# Fitting a minibinder to a polar site on arsenate reductase

A surface of small residues and exposed charges poses a chemical problem for a binder. Small residues offer little area to grip, and polar groups must give up favorable contacts with water before they can pair with a partner. This site on arsenate reductase from Pseudomonadota is such a surface, with serine, asparagine and glycine on a helix amid arginines, glutamates, prolines and a lysine.

Target sequence: MNPSSSTSSPRVTIYHNARCSNSRGALAILREQGIEPEIVDYIAQPLDVSQLKALIGLLRVPVRDVMRSKEAVFQELGLDAAGVSDSQLIEAIAQHPILLNRPIVVTGERALLCRPPELVRNLLEN

Starting 70-residue minibinder: SRGLKILLESFEPFSFYIDIFAEELRTKSREEAKRELLEWLYDAFEDYRNNPEALRVLRRIYEEVMREFQ

Computed backbone of the complex, before any changes:
Amino acid sequence: MNPSSSTSSPRVTIYHNARCSNSRGALAILREQGIEPEIVDYIAQPLDVSQLKALIGLLRVPVRDVMRSKEAVFQELGLDAAGVSDSQLIEAIAQHPILLNRPIVVTGERALLCRPPELVRNLLEN
Amino acid sequence: SRGLKILLESFEPFSFYIDIFAEELRTKSREEAKRELLEWLYDAFEDYRNNPEALRVLRRIYEEVMREFQ
């Protein structure tokens, strides 16, 4: 393995659902830019509460803004209710990973929910 | 499918999906390919809800998907 073949930029990680065309769109844009990211399939290997807190903390937006409210489980658990705390939302994501919106791209200590996928360019260009 | 390619080319951010959906049409059943296109459209209508040009193209893509897979 040749370490010098790594980019000079911080490591890029993409949190994605492999069955999702939007995730593949963002991955295609990264690859067009010459970036091969670390790929995390968070549906197959769910994030725990600690990992989710760290990830969502980097996004610097309300937890609800990175959730998929259109998923049936969101309604089934009553996550729209006024009294639902951020901790309860994060716990719901840990138990039901589909609730986390995607793709999320992390570079260094910055992160962005890339919806639509071309927003990944904003993260890279800074 | 040719109509779909033309529509994806008409709005630059959608052009990244041409090869993705071409591969799906070659390797998956018509029903699965239709399902994935509709899932993408559902997400895209939300993502681009404040972009009238994108929405216009998405409506045409939706019409093409429904026409071709009827």

All structures and outcomes here are computed predictions, plausible but untested by experiment.

The starting binder engages the site with its second and third helices. Binder residues Y17, F21 and W40 gather around target S21, while binder E24 and E36 pair with target R24. Other acidic side chains on helix 3 meet target K70 and R115. Each trial makes one substitution in the incumbent, the best design so far, and is judged against it.

## 1. F to V at position 16

For the V16 variant, the predicted binding affinity improves. On binder helix 2, F16 lies against target I29, E32 and R121, whereas valine settles on target G25. Glycine has no side chain, so a compact nonpolar group may fit closely over it. An unfavorable approach between binder R35 and target R19 also disappears. V16 is carried forward.

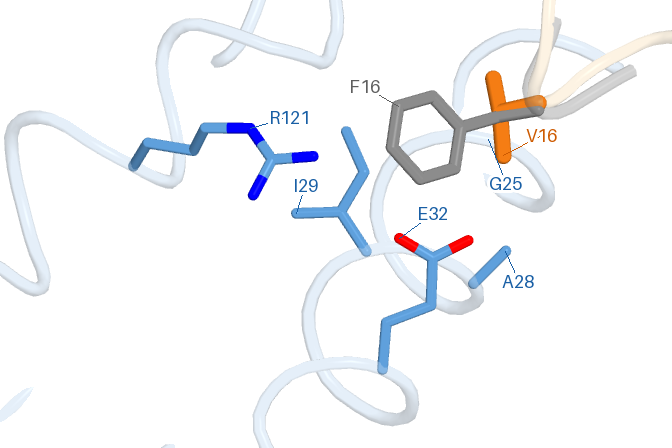
F to V at position 16, with the old side chain in gray, the new one in orange, and target G25, A28, I29, E32 and R121 in blue. Each close-up shows one of several predicted models, with close polar atoms joined by dashes; the description keeps to bonds found in a majority of the models.

## 2. W to H at position 40

Next to the incumbent, the H40 variant is predicted to bind far worse. W40, on binder helix 3, rests against target S21. Histidine keeps that contact and adds a hydrogen bond, but binder F21 loses target S21 and binder Y17 loses target G25. New polar contacts, here and elsewhere, apparently cannot replace the packing that the larger ring supports. W40 stays.

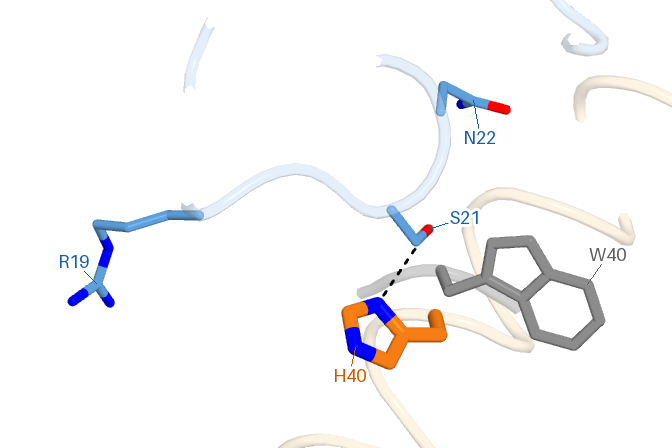
W to H at position 40, with target R19, S21 and N22.

## 3. F to A at position 21

In the modelled complex, this substitution is strongly affinity-reducing. The ring of F21, on binder helix 2, touches target S21, while alanine makes no lasting contact. Binder V16 also leaves target G25, and binder D43 loses its hydrogen bond to target N22, suggesting that the ring helps seat both helices. F21 is retained.

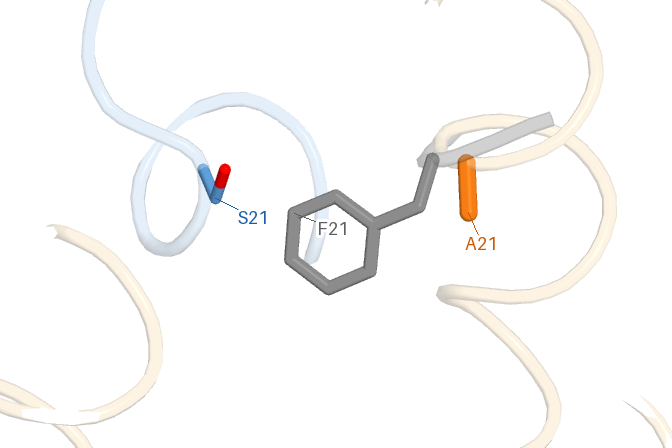
F to A at position 21, with target S21.

## 4. W to Q at position 40

For the Q40 variant, the computed affinity declines sharply. Glutamine puts a flexible polar chain in place of the broad ring against target S21. The variant cannot be placed reliably on the target, so its contacts are unknown and lost packing is only a plausible cause. The incumbent stands.

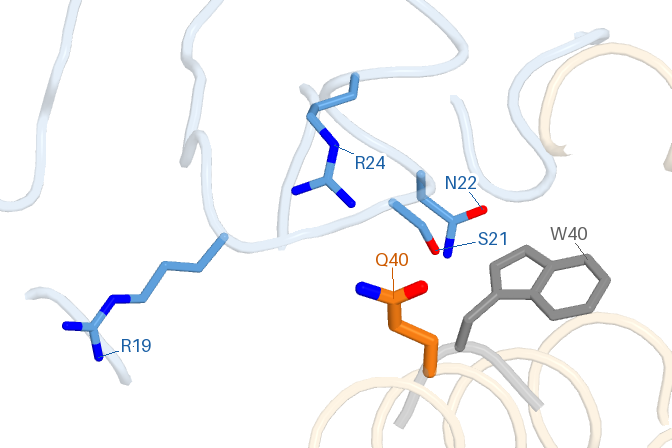
W to Q at position 40, with target R19, S21, N22 and R24.

## 5. Y to S at position 17

Compared with the incumbent, the S17 variant is expected to bind far worse. Y17, on binder helix 2, covers target S21 and G25 and hydrogen-bonds to target N22. Serine keeps a hydroxyl but lacks the ring's reach and surface. That may explain the drop, although the variant's binding position is too uncertain to tell. Y17 stays.

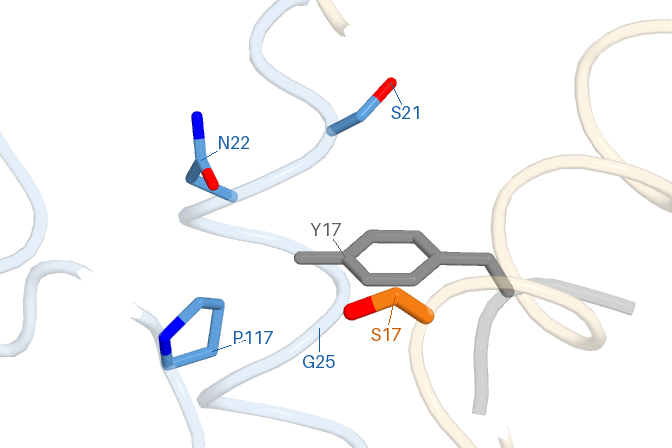
Y to S at position 17, with the variant overlaid on the earlier design's pose beside target S21, N22, G25 and P117.

## 6. Y to L at position 17

Leucine here is a strongly affinity-reducing change in the predicted complex. It still meets target S21, but lacks tyrosine's contacts with target G25 and N22. On binder helix 3, D43 loses its hydrogen bond to target N22 and its packing against target R115, and D47 parts from target P116. Hydrophobicity alone seems insufficient, and Y17 is kept.

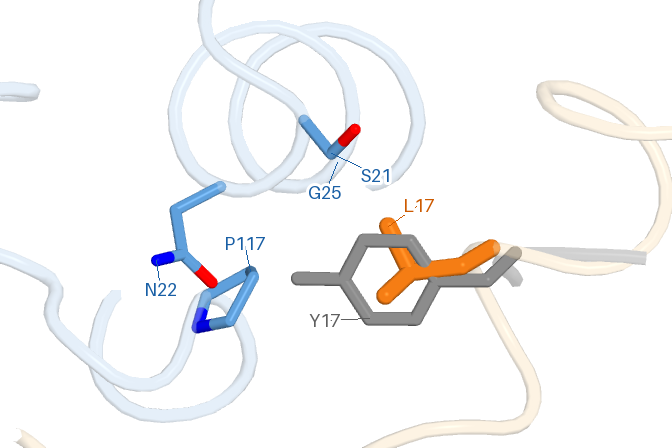
Y to L at position 17, with target S21, N22, G25 and P117.

## 7. F to M at position 21

For the M21 variant, the predicted affinity declines. Methionine only grazes target S21, where phenylalanine sits firmly, and binder Y17 loses target G25. The penalty is smaller than with alanine, as would follow if a long nonpolar chain partly fills the ring's space. F21 remains.

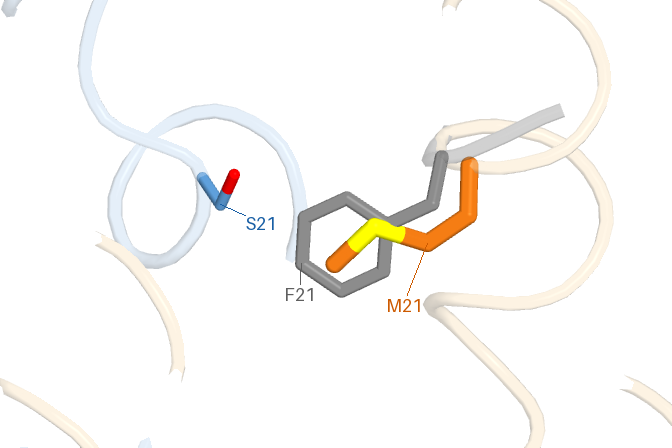
F to M at position 21, with target S21.

## 8. E to A at position 36

Next to the incumbent, the A36 variant is predicted to bind about equally well. On binder helix 3, E36 forms a salt bridge with target R24, whereas alanine merely brushes target S21. The bridge seems to bring little net benefit, perhaps because binder E24 already pairs with that arginine. The incumbent is unchanged.

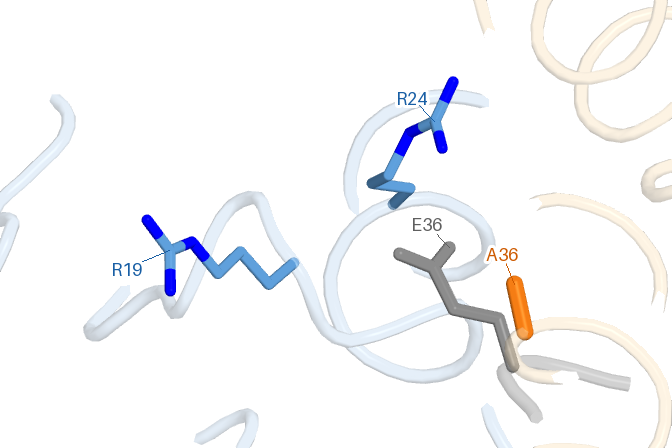
E to A at position 36, with target R19 and R24.

## 9. E to D at position 24

In the modelled complex, this substitution is affinity-enhancing. Both acids reach from binder helix 2 to form a salt bridge with target R24, but aspartate is one methylene shorter. Binder I20 gains a backbone hydrogen bond to the same arginine, while binder Y17 loses target G25. The shorter chain may hold the arginine in a better position and sacrifice less freedom on pairing. D24 joins V16 in the incumbent.

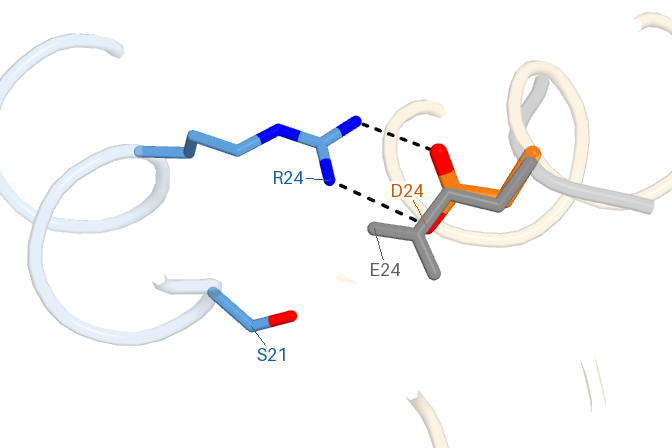
E to D at position 24, with target S21 and R24.

## 10. Y to I at position 17

For the I17 variant, the computed affinity falls steeply. Isoleucine preserves tyrosine's contact with target S21 and adds target P117. However, binder F21 comes away from target S21, and binder D43 loses its hydrogen bond to target N22, as it does with leucine. The flat tyrosine ring probably supports its neighbors in a way that a branched chain cannot. Y17 stays.

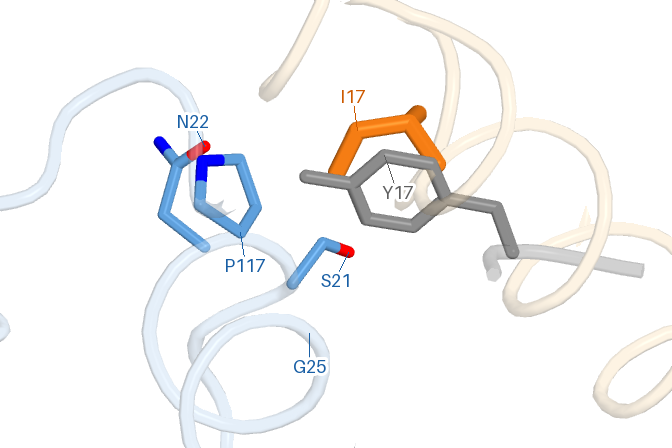
Y to I at position 17, with target S21, N22, G25 and P117.

## 11. P to Q at position 13

Against the incumbent, the Q13 variant is expected to bind far worse. At this position on binder helix 2, proline and glutamine both lie against target E118, so the contacts do not explain the loss. Proline's ring restricts the backbone and may set a local shape that suits the site. P13 is retained.

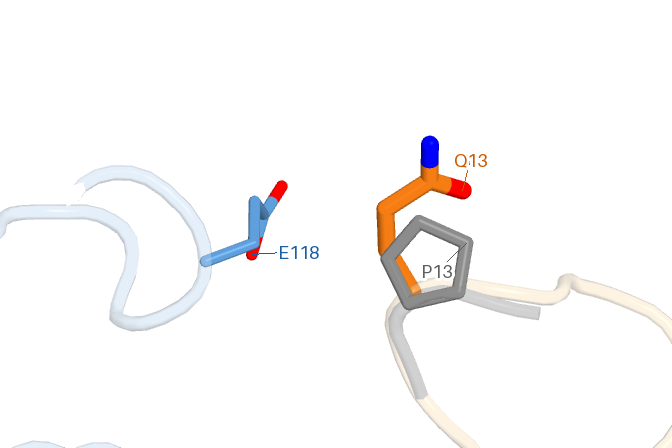
P to Q at position 13, with target E118.

## 12. W to Q at position 40, alongside D24

With binder D24 now present, glutamine is again predicted to be strongly affinity-reducing. It trades tryptophan's packing against target S21 for hydrogen bonds to the backbone of target R19 and S21. The binder shifts, and its V16 and F21 lose target G25 and S21, respectively. As with histidine, added hydrogen bonds seem a poor exchange for the large ring. W40 stays.

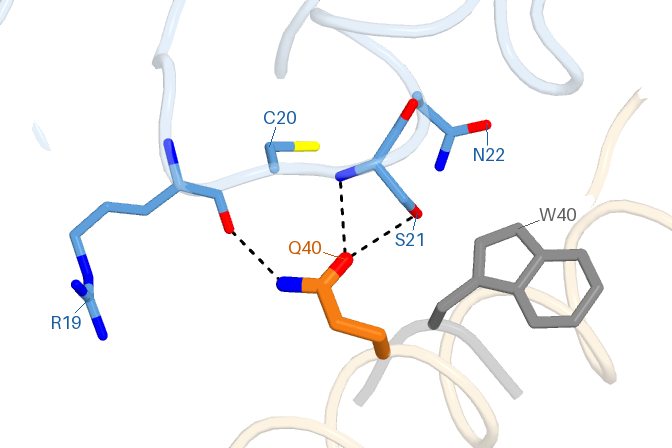
W to Q at position 40, with target R19, C20, S21 and N22.

## 13. I to M at position 20

For the M20 variant, the modelled affinity declines. I20, on binder helix 2, leans on target R24 and makes a backbone hydrogen bond to it. Methionine touches both target R24 and S21 but lacks that bond. Its flexible, unbranched chain may brace the arginine less well despite reaching farther. I20 is kept.

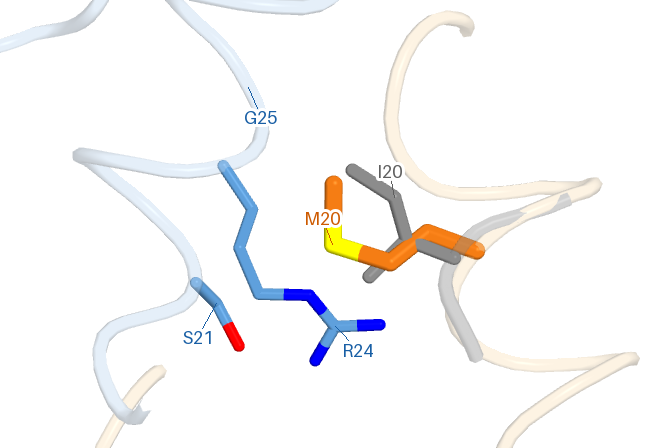
I to M at position 20, with target S21, R24 and G25.

## 14. P to E at position 13

Next to the incumbent, the E13 variant is predicted to bind far worse. Glutamate keeps proline's contact with target E118 but brings like charges together, and binder V16 loses target G25. Repulsion may contribute, yet neutral glutamine also fares badly, so losing proline is the likelier common cause. P13 remains.

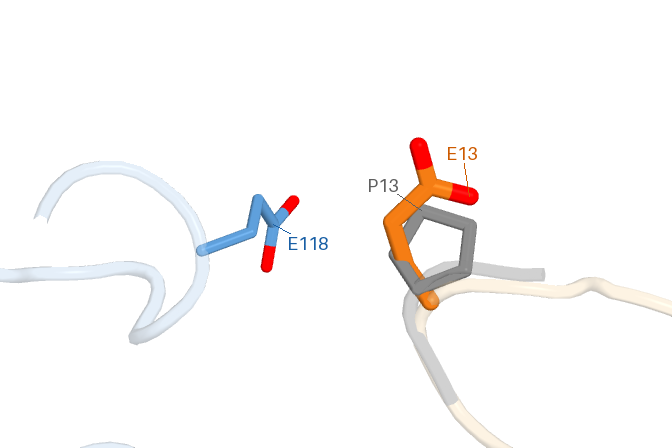
P to E at position 13, with target E118.

## 15. V to Y at position 16

In the computed complex, this substitution is affinity-reducing. Tyrosine gives up valine's contact with target G25 and spreads over target A28, I29, E32 and R121, hydrogen-bonding to the last two. Binder E12 gains a salt bridge to target R121, while binder E36 loses its bridge to target R24. Both aromatic residues rank below valine, suggesting that a close fit near the glycine matters more than broad contact. V16 stays.

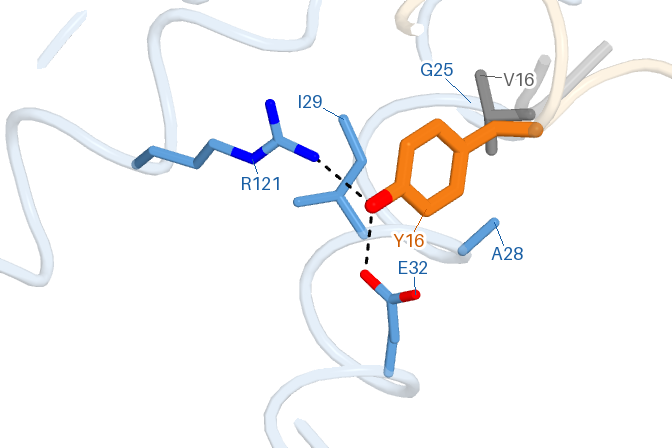
V to Y at position 16, with target G25, A28, I29, E32 and R121.

## 16. E to V at position 36

For the V36 variant, the predicted affinity improves. The salt bridge to target R24 gives way to faint contact with target S21 and R24. Binder K28 no longer sits near the like-charged arginine, though binder I20 loses its backbone hydrogen bond to it. These contacts explain the gain only in part. Valine may cost less to remove from water than glutamate while offering more nonpolar surface than alanine. V36 is carried forward with V16 and D24.

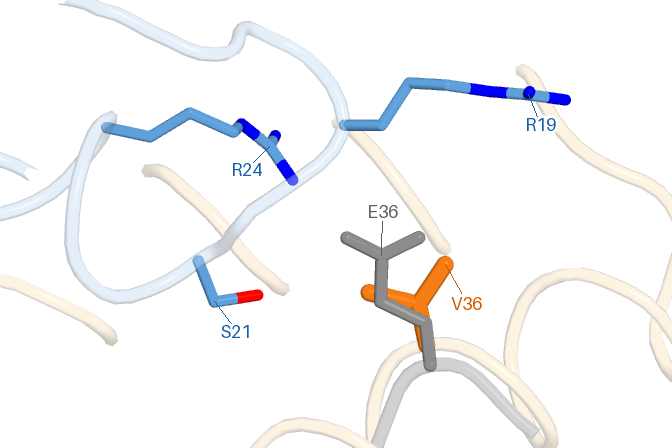
E to V at position 36, with target R19, S21 and R24.

## 17. I to T at position 20

Compared with the incumbent, the T20 variant is expected to bind far worse. Threonine still touches target R24, but binder V16 loses target G25. Although branched like isoleucine, threonine is smaller and polar, and probably covers the arginine's hydrocarbon stem poorly. The milder loss with nonpolar methionine fits this reading. I20 is retained.

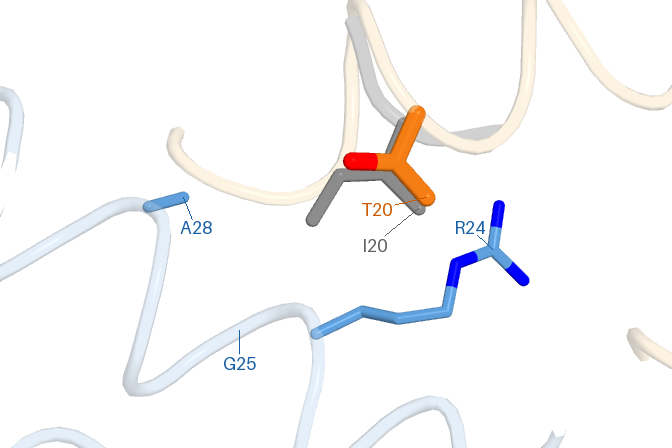
I to T at position 20, with target R24, G25 and A28.

## 18. V to S at position 36

For the bound minibinder, serine is predicted to be an affinity-reducing change. Like valine, it only skims target S21 and R24. Binder I20 regains its backbone hydrogen bond to target R24, but binder K28 again approaches that positive charge. The direct contacts do not account for the loss, which may reflect this repulsion or reduced nonpolar bulk. V36 stays.

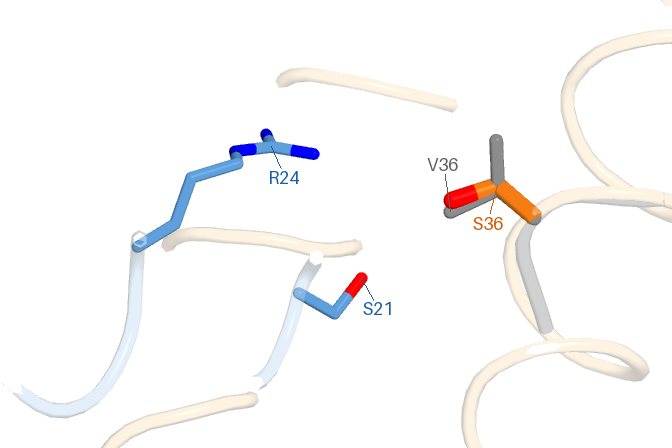
V to S at position 36, with target S21 and R24.

## What this target wants from a binder

The best design of the series combines F to V at position 16, E to D at position 24 and E to V at position 36. It is predicted to bind far better than the start, and its interface is modelled with confidence.

Final sequence: SRGLKILLESFEPFSVYIDIFAEDLRTKSREEAKRVLLEWLYDAFEDYRNNPEALRVLRRIYEEVMREFQ

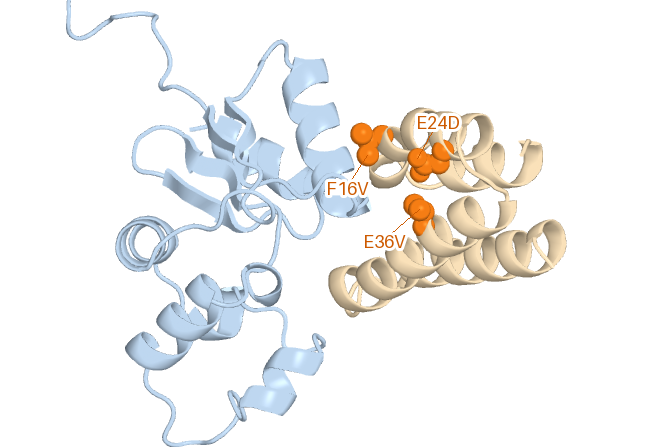
The whole final complex, with the target in pale blue, the binder in pale orange and the side chains that differ from the start as orange spheres.

The predictions favor an aromatic cluster of binder Y17, F21 and W40 around target S21. Every replacement tried there ranks lower, including those that add hydrogen bonds. Elsewhere on binder helix 2, they favor proline at position 13 against target E118 and compact valine at position 16 over target G25.

Around target R24, the preferred binder residues are branched, nonpolar isoleucine at position 20, the short acid aspartate at position 24 and valine at position 36. Binder helix 3 supplies the rest of the interface: Y42 meets target K70, D43 engages target N22, K70 and R115, D47 meets target R115 and P116, and Y48 meets target P116 and E118. These aromatic and acidic positions are never varied, so their individual importance is untested.

The predictions argue against shrinking the aromatic cluster, replacing the proline, putting a bulky ring at binder position 16, or placing a small polar side chain at binder position 20 or 36. At this polar site, they favor well-fitted packing with selected charge pairs over simply adding polar contacts.